Researcher: The target is a cupin type-2 domain-containing protein from Dikarya.

Target sequence: MANFPTPSSEPPKHEMQHFPDMTTALPSESGEFRRVLWTGLYSQVVLMTIPVDGDIGEEVHTVDQILTFTSGKGLAQVGGEEQEVKAGDMVIVPAGTKHQFLNKGPTPLILYTVYSPAEHKPTTVHRTKEEGDREEEEGIDEAPAWSRRSKEQNEKEGWVKGE

Starting minibinder: MTMREYLIEALEFLIEVAEEKGRPERQIDYYKDFLEKVENDEINYEENEEDIRSLAIYYIMLKAKHGVDSEERKEAYDKYYEEYEKLANQ

A model of the two together, with the target as the first chain:
């Protein structure tokens, strides 16, 4: 986690966000299940660590999710299909698809997820899966309203200008 | 350094870290059992290829976080990858 930008709850400025050495990055604490790294107008980057014998899911999200695995091995269950995953693999879960990821290795299963659009609060840190599940059920880990607007709305409101 | 020697080094470090951080006994026992088998030459490297890869990668990542010399870490990673490719291509 050293040298990563501090996440903001505000809409992103038109500035570069640099995340060095993501393929070897560890969470600040090895029990950390989920940490949002950055939230933009249309996507969100999240670092996740599934502990030994742990899992993510079983869930259906209304957003797209792109998972890139950097360490460990596991089993992806997406839309009724199974696929073994390992460091270096990417899995795409289209919005509306039932999915689960199981850690099947002797070490933490570490991955970066890109949601499109954002799924979580910009500053979210969940130390355990159970904490995350509780906050979701309680409705306190919701993406900000500014990350739920259409491209057209953002242009009309002056947040972005295309050529 | 051989794959055997590398795995012993990695597993000893993983056990030390897991005990220091109070990880579940089951995880620590897995590392100790695996280490014993490596030491007794009872490991089938091809059958355990993905677990070994996971252990090696995680070891390298932990060494980086715990302030090990970056040049030493890079050299260790390069040696692991070279030996792993030899095993995968036999």
């Amino acid at each position: 986690m050293a040298n990563f930008p501090t996440p903001s709850s505000e809409p992103p400025k038109h500035e570069m966000q640099h995340f060095p050495d993501m393929t070897t990055a560890l969470p600040s604490e090895s029990g950390e299940f989920r940490r949002v790294l950055w939230t933009g107008l249309y996507s969100q980057v999240v670092l996740m660590t599934i502990p030994v014998d742990g899992d993510i899911g079983e869930e259906v999200h209304t957003v797209d999710q792109i998972l890139t695995f950097t360490s460990g091995k596991g089993l992806a269950q997406v839309g009724g299909e199974e696929q073994e995953v390992k460091a270096g693999d990417m899995v795409i879960v289209p919005a509306g698809t039932k999915h689960q990821f199981l850690n099947k290795g002797p070490t933490p299963l570490i991955l970066y997820t890109v949601y499109s659009p954002a799924e979580h609060k910009p500053t979210t840190v969940h130390r355990t899966k159970e904490e995350g599940d509780r906050e979701e059920e309680e409705g306190i880990d919701e993406a900000p309203a500014w990350s739920r607007r259409s491209k057209e709305q953002n242009e009309k409101e002056g947040w972005v200008k295309g050529e | 350094m051989t794959m055997r020697e590398y795995l012993i080094e990695a597993l000893e470090f993983l056990i030390e870290v897991a005990e220091e951080k109070g990880r579940p006994e089951r995880q620590i026992d897995y590392y100790k059992d695996f280490l014993e088998k490596v030491e007794n030459d009872e490991i089938n490297y091809e059958e355990n290829e993905e677990d070994i890869r996971s252990l090696a990668i995680y070891y390298i990542m932990l060494k980086a976080k715990h302030g090990v010399d970056s040049e030493e870490r890079k050299e260790a990673y390069d040696k692991y990858y070279e030996e792993y490719e030899k095993l995968a291509n036999q």

Modeller: All structures and binding outcomes here are computed predictions, not measurements.

Researcher: Describe the change in predicted affinity from Lys74Arg, in the binder's fourth helix.

Modeller: Predicted affinity rises, so this variant becomes the template. Lys74 has no steady target contact, whereas arginine forms a salt bridge with the target's Asp21 and a hydrogen bond to Thr23. Its broad, branched tip probably suits this polar loop. The binder's neighbouring Arg73 also gains hydrogen bonds to the target's Asp21 backbone and Thr24.

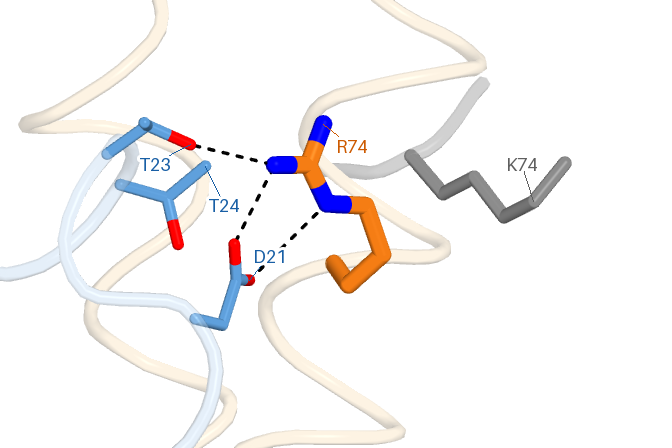
Lys74Arg near target Asp21, Thr23 and Thr24, with the old side chain overlaid in gray, the new one in orange and target residues in blue. Each close-up shows one of several predicted models, with close polar atoms joined by dashes; a bond that most other predictions lack is treated as absent in the text.

Researcher: Does Ser54Asp, in helix 3, reduce the binder's hold?

Modeller: No, the predicted hold becomes firmer, and the mutation is kept. Serine rests against the target's Pro106. In a shifted pose, aspartate hydrogen-bonds to the target's Ser71 and Gly72 backbone and pairs with Lys73. These polar links seem to outweigh some lost packing elsewhere.

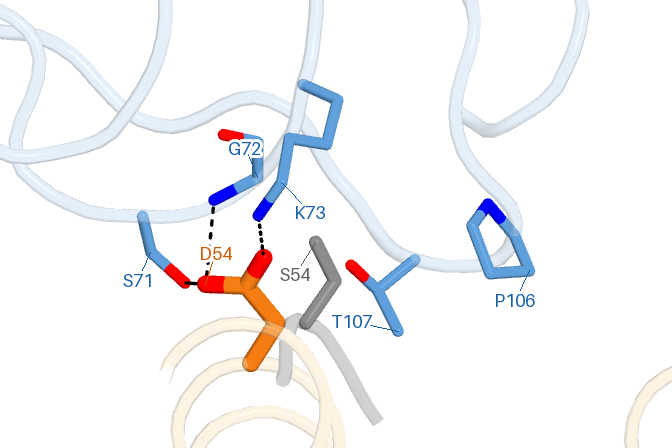
Ser54Asp with target Ser71, Gly72, Lys73 and Pro106.

Researcher: I need a binder at least as good as the template. Does Glu50Lys with Ala64Leu in helix 3, plus Tyr77Phe in helix 4, clear that bar?

Modeller: No, it is predicted to fall short, so the template stays. Lys50 gives up glutamate's salt bridge to the target's Lys86, Leu64 only grazes the target's Thr24, and Phe77 packs there as tyrosine does. The pose shifts. Reversing a charge beside target lysines is a plausible cause, but it isn't isolated.

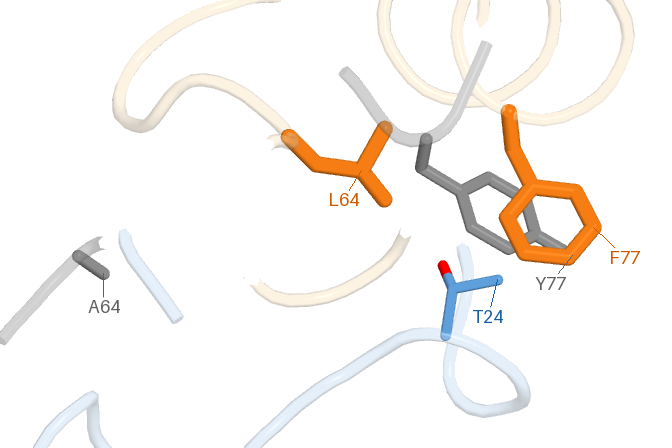
Tyr77Phe and Ala64Leu with target Thr24.

Researcher: What do Ile57Thr and Met61Ile, both in helix 3, do to affinity?

Modeller: Predicted affinity falls, and neither is kept. The smaller, more polar Thr57 loses most of isoleucine's packing against the target's Ser71. Position 61 moves from the target's Pro27 to Thr24 and Leu26 as the pose shifts. Either mutation could be responsible.

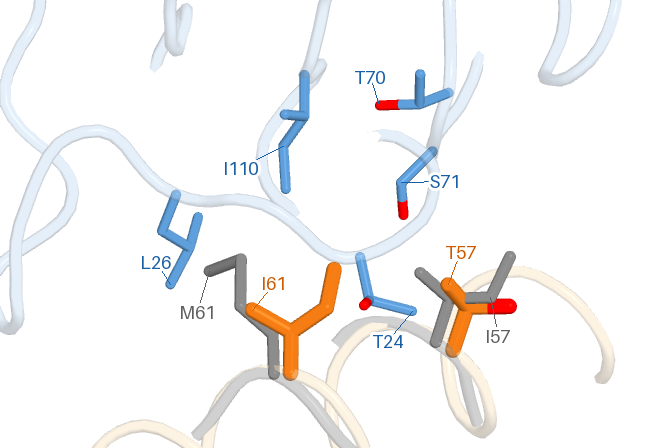
Met61Ile and Ile57Thr, overlaid near target Thr24, Leu26 and Ser71.

Researcher: Does Tyr31Val, in helix 2, weaken the hold?

Modeller: Yes, the predicted hold drops sharply, so tyrosine stays. It both packs against the target's Pro106 and hydrogen-bonds to that residue's backbone. Valine, short and without a hydroxyl, does neither, which probably explains the loss.

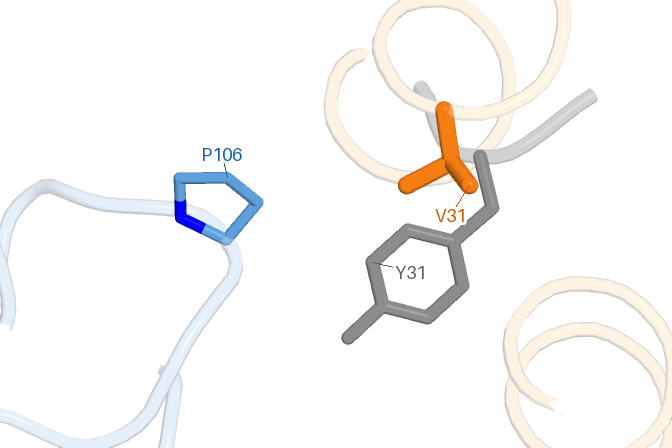
Tyr31Val with target Pro106.

Researcher: Does Arg53Ser, in helix 3, at least match the template?

Modeller: No, it is predicted to fall far short and is dropped. Arginine hydrogen-bonds to the target's backbone at both Thr23 and Thr70, bridging a loop and a strand. Serine makes no steady contact, presumably for lack of reach.

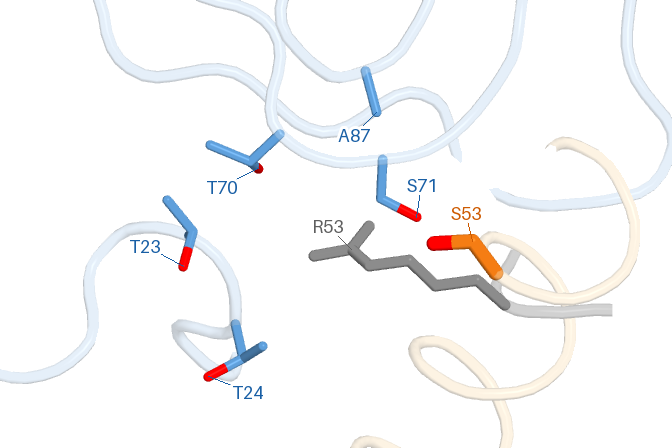
Arg53Ser with target Thr23, Thr70 and Ser71.

Researcher: How does affinity respond to Asp54Glu, in helix 3?

Modeller: Predicted affinity falls, so aspartate remains. Glutamate has the same charge, yet loses the links to the target's Ser71, Gly72 and Lys73 and lies against Pro106 in a shifted pose. One extra carbon apparently puts the carboxylate out of position.

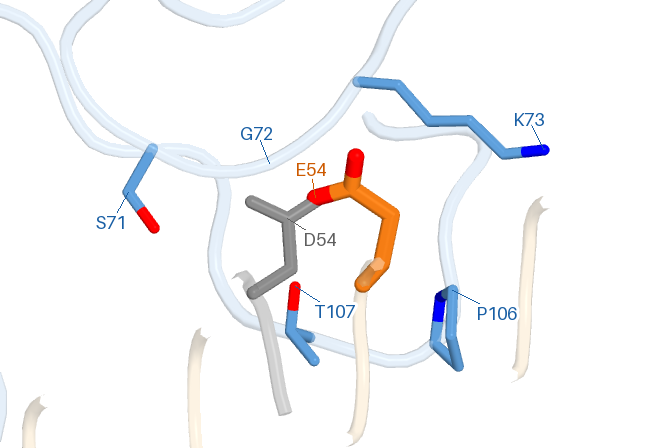
Asp54Glu with target Ser71, Gly72, Lys73 and Pro106.

Researcher: Do Gln27Asp and Tyr30Glu in helix 2, with Tyr58Met in helix 3, loosen the hold?

Modeller: Yes, the predicted hold is greatly reduced, and all are discarded. In the template, Gln27 packs against the target's Val52, Tyr30 against Pro106, and Tyr58 against Thr107 and Pro108. The variant has no reliable docking position. Losing two rings that cover prolines may matter, but the effects can't be separated.

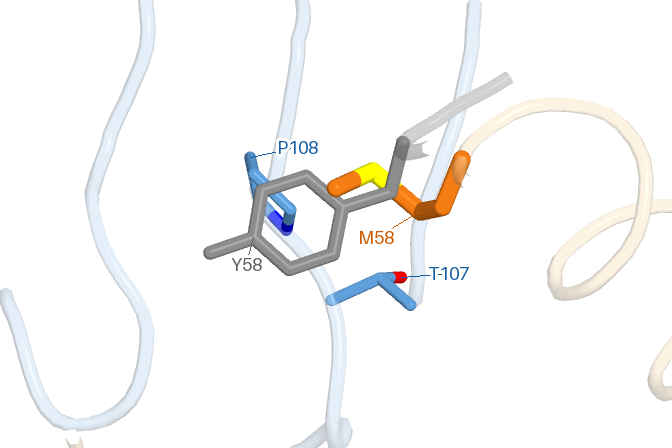
Tyr58Met laid onto the template's pose, with target Thr107 and Pro108.

Researcher: Is Arg26Tyr in helix 2, with Asp78Asn in helix 4, at least as good as the template?

Modeller: Yes, it is predicted to surpass it and becomes the new template. Arg26 has a salt bridge to the target's Asp53, while tyrosine hydrogen-bonds to Asp53 and packs against both it and Val52. Position 78 has no steady contact either way. The ring's added packing is a likely contributor, though it isn't tested alone.

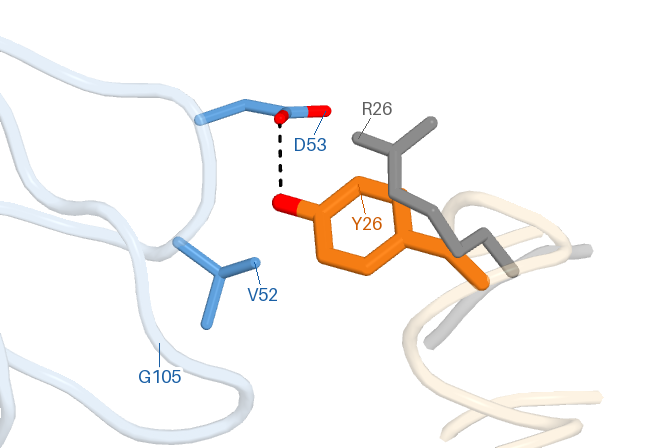
Arg26Tyr with target Val52 and Asp53.

Researcher: Describe the effect of Gln27Trp, in helix 2.

Modeller: Predicted affinity falls steeply, so glutamine stays. Tryptophan keeps glutamine's packing on the target's Val52 and Pro106, adding Gly105 and a hydrogen bond to Asp53. But the binder's Arg23 and Tyr77 lose their hydrogen bonds to the target's backbone. The bulky ring may disturb the wider fit.

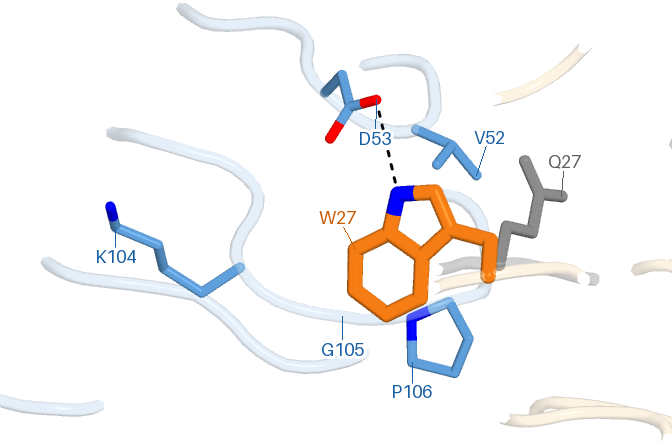
Gln27Trp with target Val52, Asp53, Gly105 and Pro106.

Researcher: Does Asp33Glu in helix 2, with Ser70Pro and Glu72Lys in helix 4, reduce the hold?

Modeller: No, the predicted hold becomes firmer, and all three join the template. None of these positions steadily touches the target before or after, and the binder's Arg73 loses its packing against the target's Glu29. The contacts don't explain this gain.

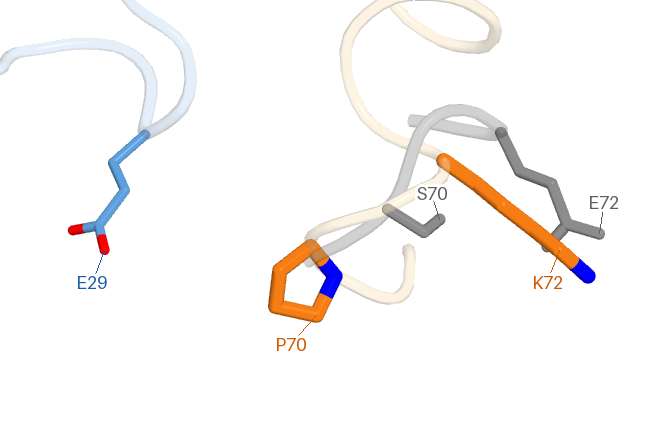
Ser70Pro and Glu72Lys with target Glu29.

Researcher: Does Tyr30Arg, in helix 2, measure up to the template?

Modeller: No, it falls far short in the prediction and is rejected. Tyrosine packs against the target's Pro106, and with arginine the binder cannot be placed with confidence. Aromatic rings stack well on proline, and a flexible, charged side chain seems a poor substitute, consistent with the earlier variant containing Tyr30Glu.

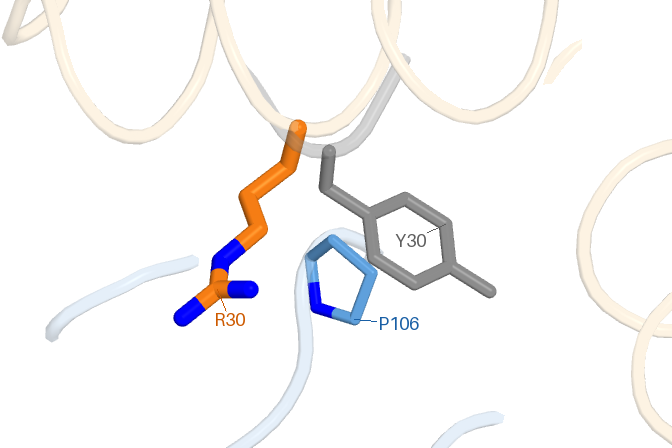
Tyr30Arg laid onto the template's pose, with target Pro106.

Researcher: What happens with Tyr31His in helix 2 and Leu55Lys in helix 3?

Modeller: Predicted affinity falls, and the template is unchanged. Histidine still packs against the target's Pro106 but lacks tyrosine's backbone hydrogen bond. Position 55 only brushes the target as either residue. The missing bond would fit the Tyr31Val result, although lysine may contribute.

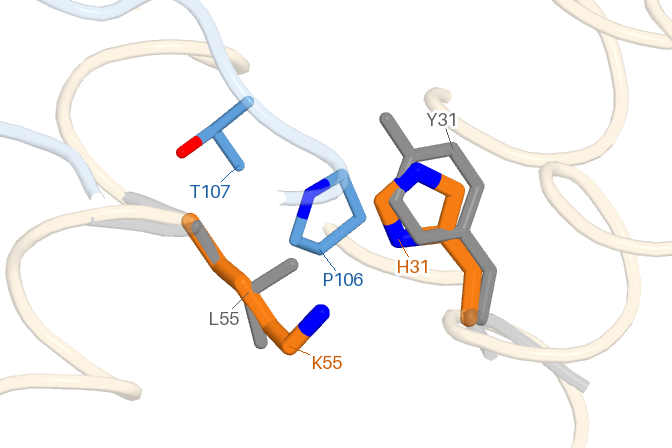
Tyr31His and Leu55Lys with target Pro106 and Thr107.

Researcher: Does Ile57Met, in helix 3, lessen the hold?

Modeller: Yes, the predicted hold is reduced, so isoleucine stays. Methionine packs against the target's Thr24 instead of Ser71, and the binder's Arg74 loses the contacts it now has with the target's Phe4 and Leu26 backbone. Isoleucine's compact, branched shape may seat the helix better.

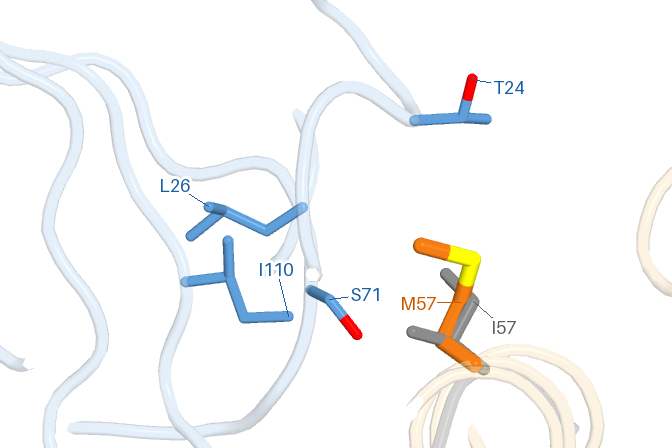
Ile57Met with target Thr24, Leu26 and Ser71.

Researcher: Does Leu55Glu with Ile57Val in helix 3, plus Tyr77Phe in helix 4, clear the template's bar?

Modeller: No, it is predicted to fall short, and none is retained. Position 55 remains peripheral, and the shorter Val57 only skims the target's Ser71 and Ile110. Phe77 packs against the target's Leu26 and Pro27 but, lacking a hydroxyl, loses tyrosine's hydrogen bond to the Thr24 backbone. The cost may be shared.

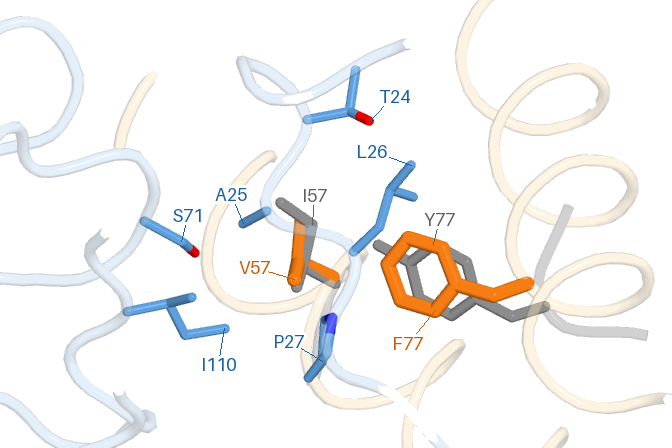
Tyr77Phe and Ile57Val with target Thr24, Leu26, Pro27, Ser71 and Ile110.

Researcher: Describe the change from Asp54Phe, in helix 3.

Modeller: Predicted affinity drops a long way, so aspartate is kept. Phenylalanine lies against the target's Gly72 and Lys73 but cannot supply aspartate's hydrogen bonds or salt bridge, and the pose shifts. Together with serine and glutamate, this suggests that both charge and length matter here.

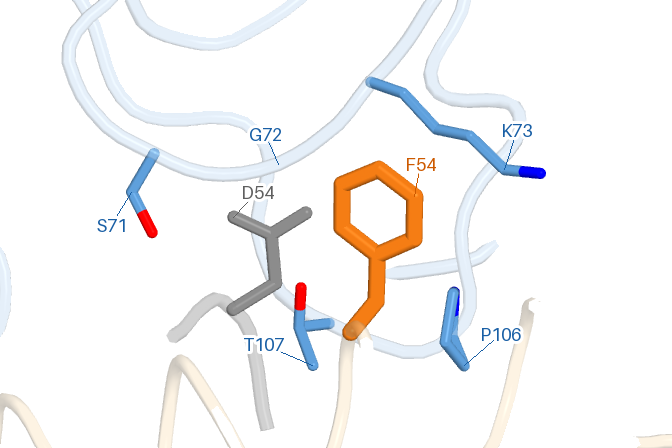
Asp54Phe with target Ser71, Gly72 and Lys73.

Researcher: Does Arg23Gly, in the loop before helix 2, weaken the hold?

Modeller: Yes, the predicted hold is much weaker, and the template stands. Arginine hydrogen-bonds to the target's Val52 backbone, whereas glycine makes no steady contact and the binder docks differently. Both the lost bond and a more flexible loop could contribute.

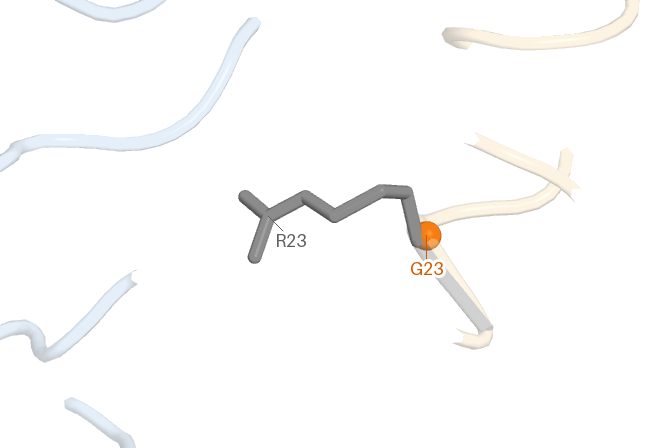
Arg23Gly, with the old binder laid onto the new pose and no target residue near enough to draw.

Researcher: Which design is best overall?

Modeller: The one carrying Arg26Tyr, Asp33Glu, Ser54Asp, Ser70Pro, Glu72Lys, Lys74Arg and Asp78Asn. It is predicted to bind far better than the start, with a confidently modelled interface.

Final sequence: MTMREYLIEALEFLIEVAEEKGRPEYQIDYYKEFLEKVENDEINYEENEEDIRDLAIYYIMLKAKHGVDPEKRREAYNKYYEEYEKLANQ

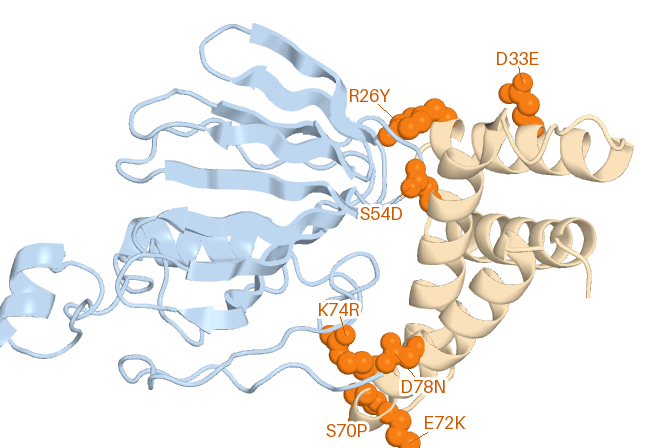
The final complex, with the target pale blue, the binder pale orange and side chains that differ from the start as orange spheres.

Researcher: What does this target want from a binder?

Modeller: The predictions favor aromatic rings on the target's prolines: Tyr30 and Tyr31 on Pro106, the latter also bonding to its backbone, and Tyr58 on Pro108, though that position is never varied alone. They favor a short acid at binder position 54, facing the target's Ser71, Gly72 and Lys73, with Ile57 packed alongside and Met61 against the target's Leu26.

Long hydrogen-bond donors also suit the target's exposed backbone: Arg23 reaches Val52, Arg53 reaches Thr23 and Thr70, Arg74 reaches Leu26, and Tyr77 reaches Thr24. The binder's Tyr26 comes from an improved variant but is not among the final design's steady contacts, so its role is less certain.

The predictions disfavor cutting back Arg23, Arg53 or Tyr31, putting a charge at position 30, lengthening or removing the acid at 54, reshaping Ile57, and placing a bulky ring at 27, even when it adds local contacts.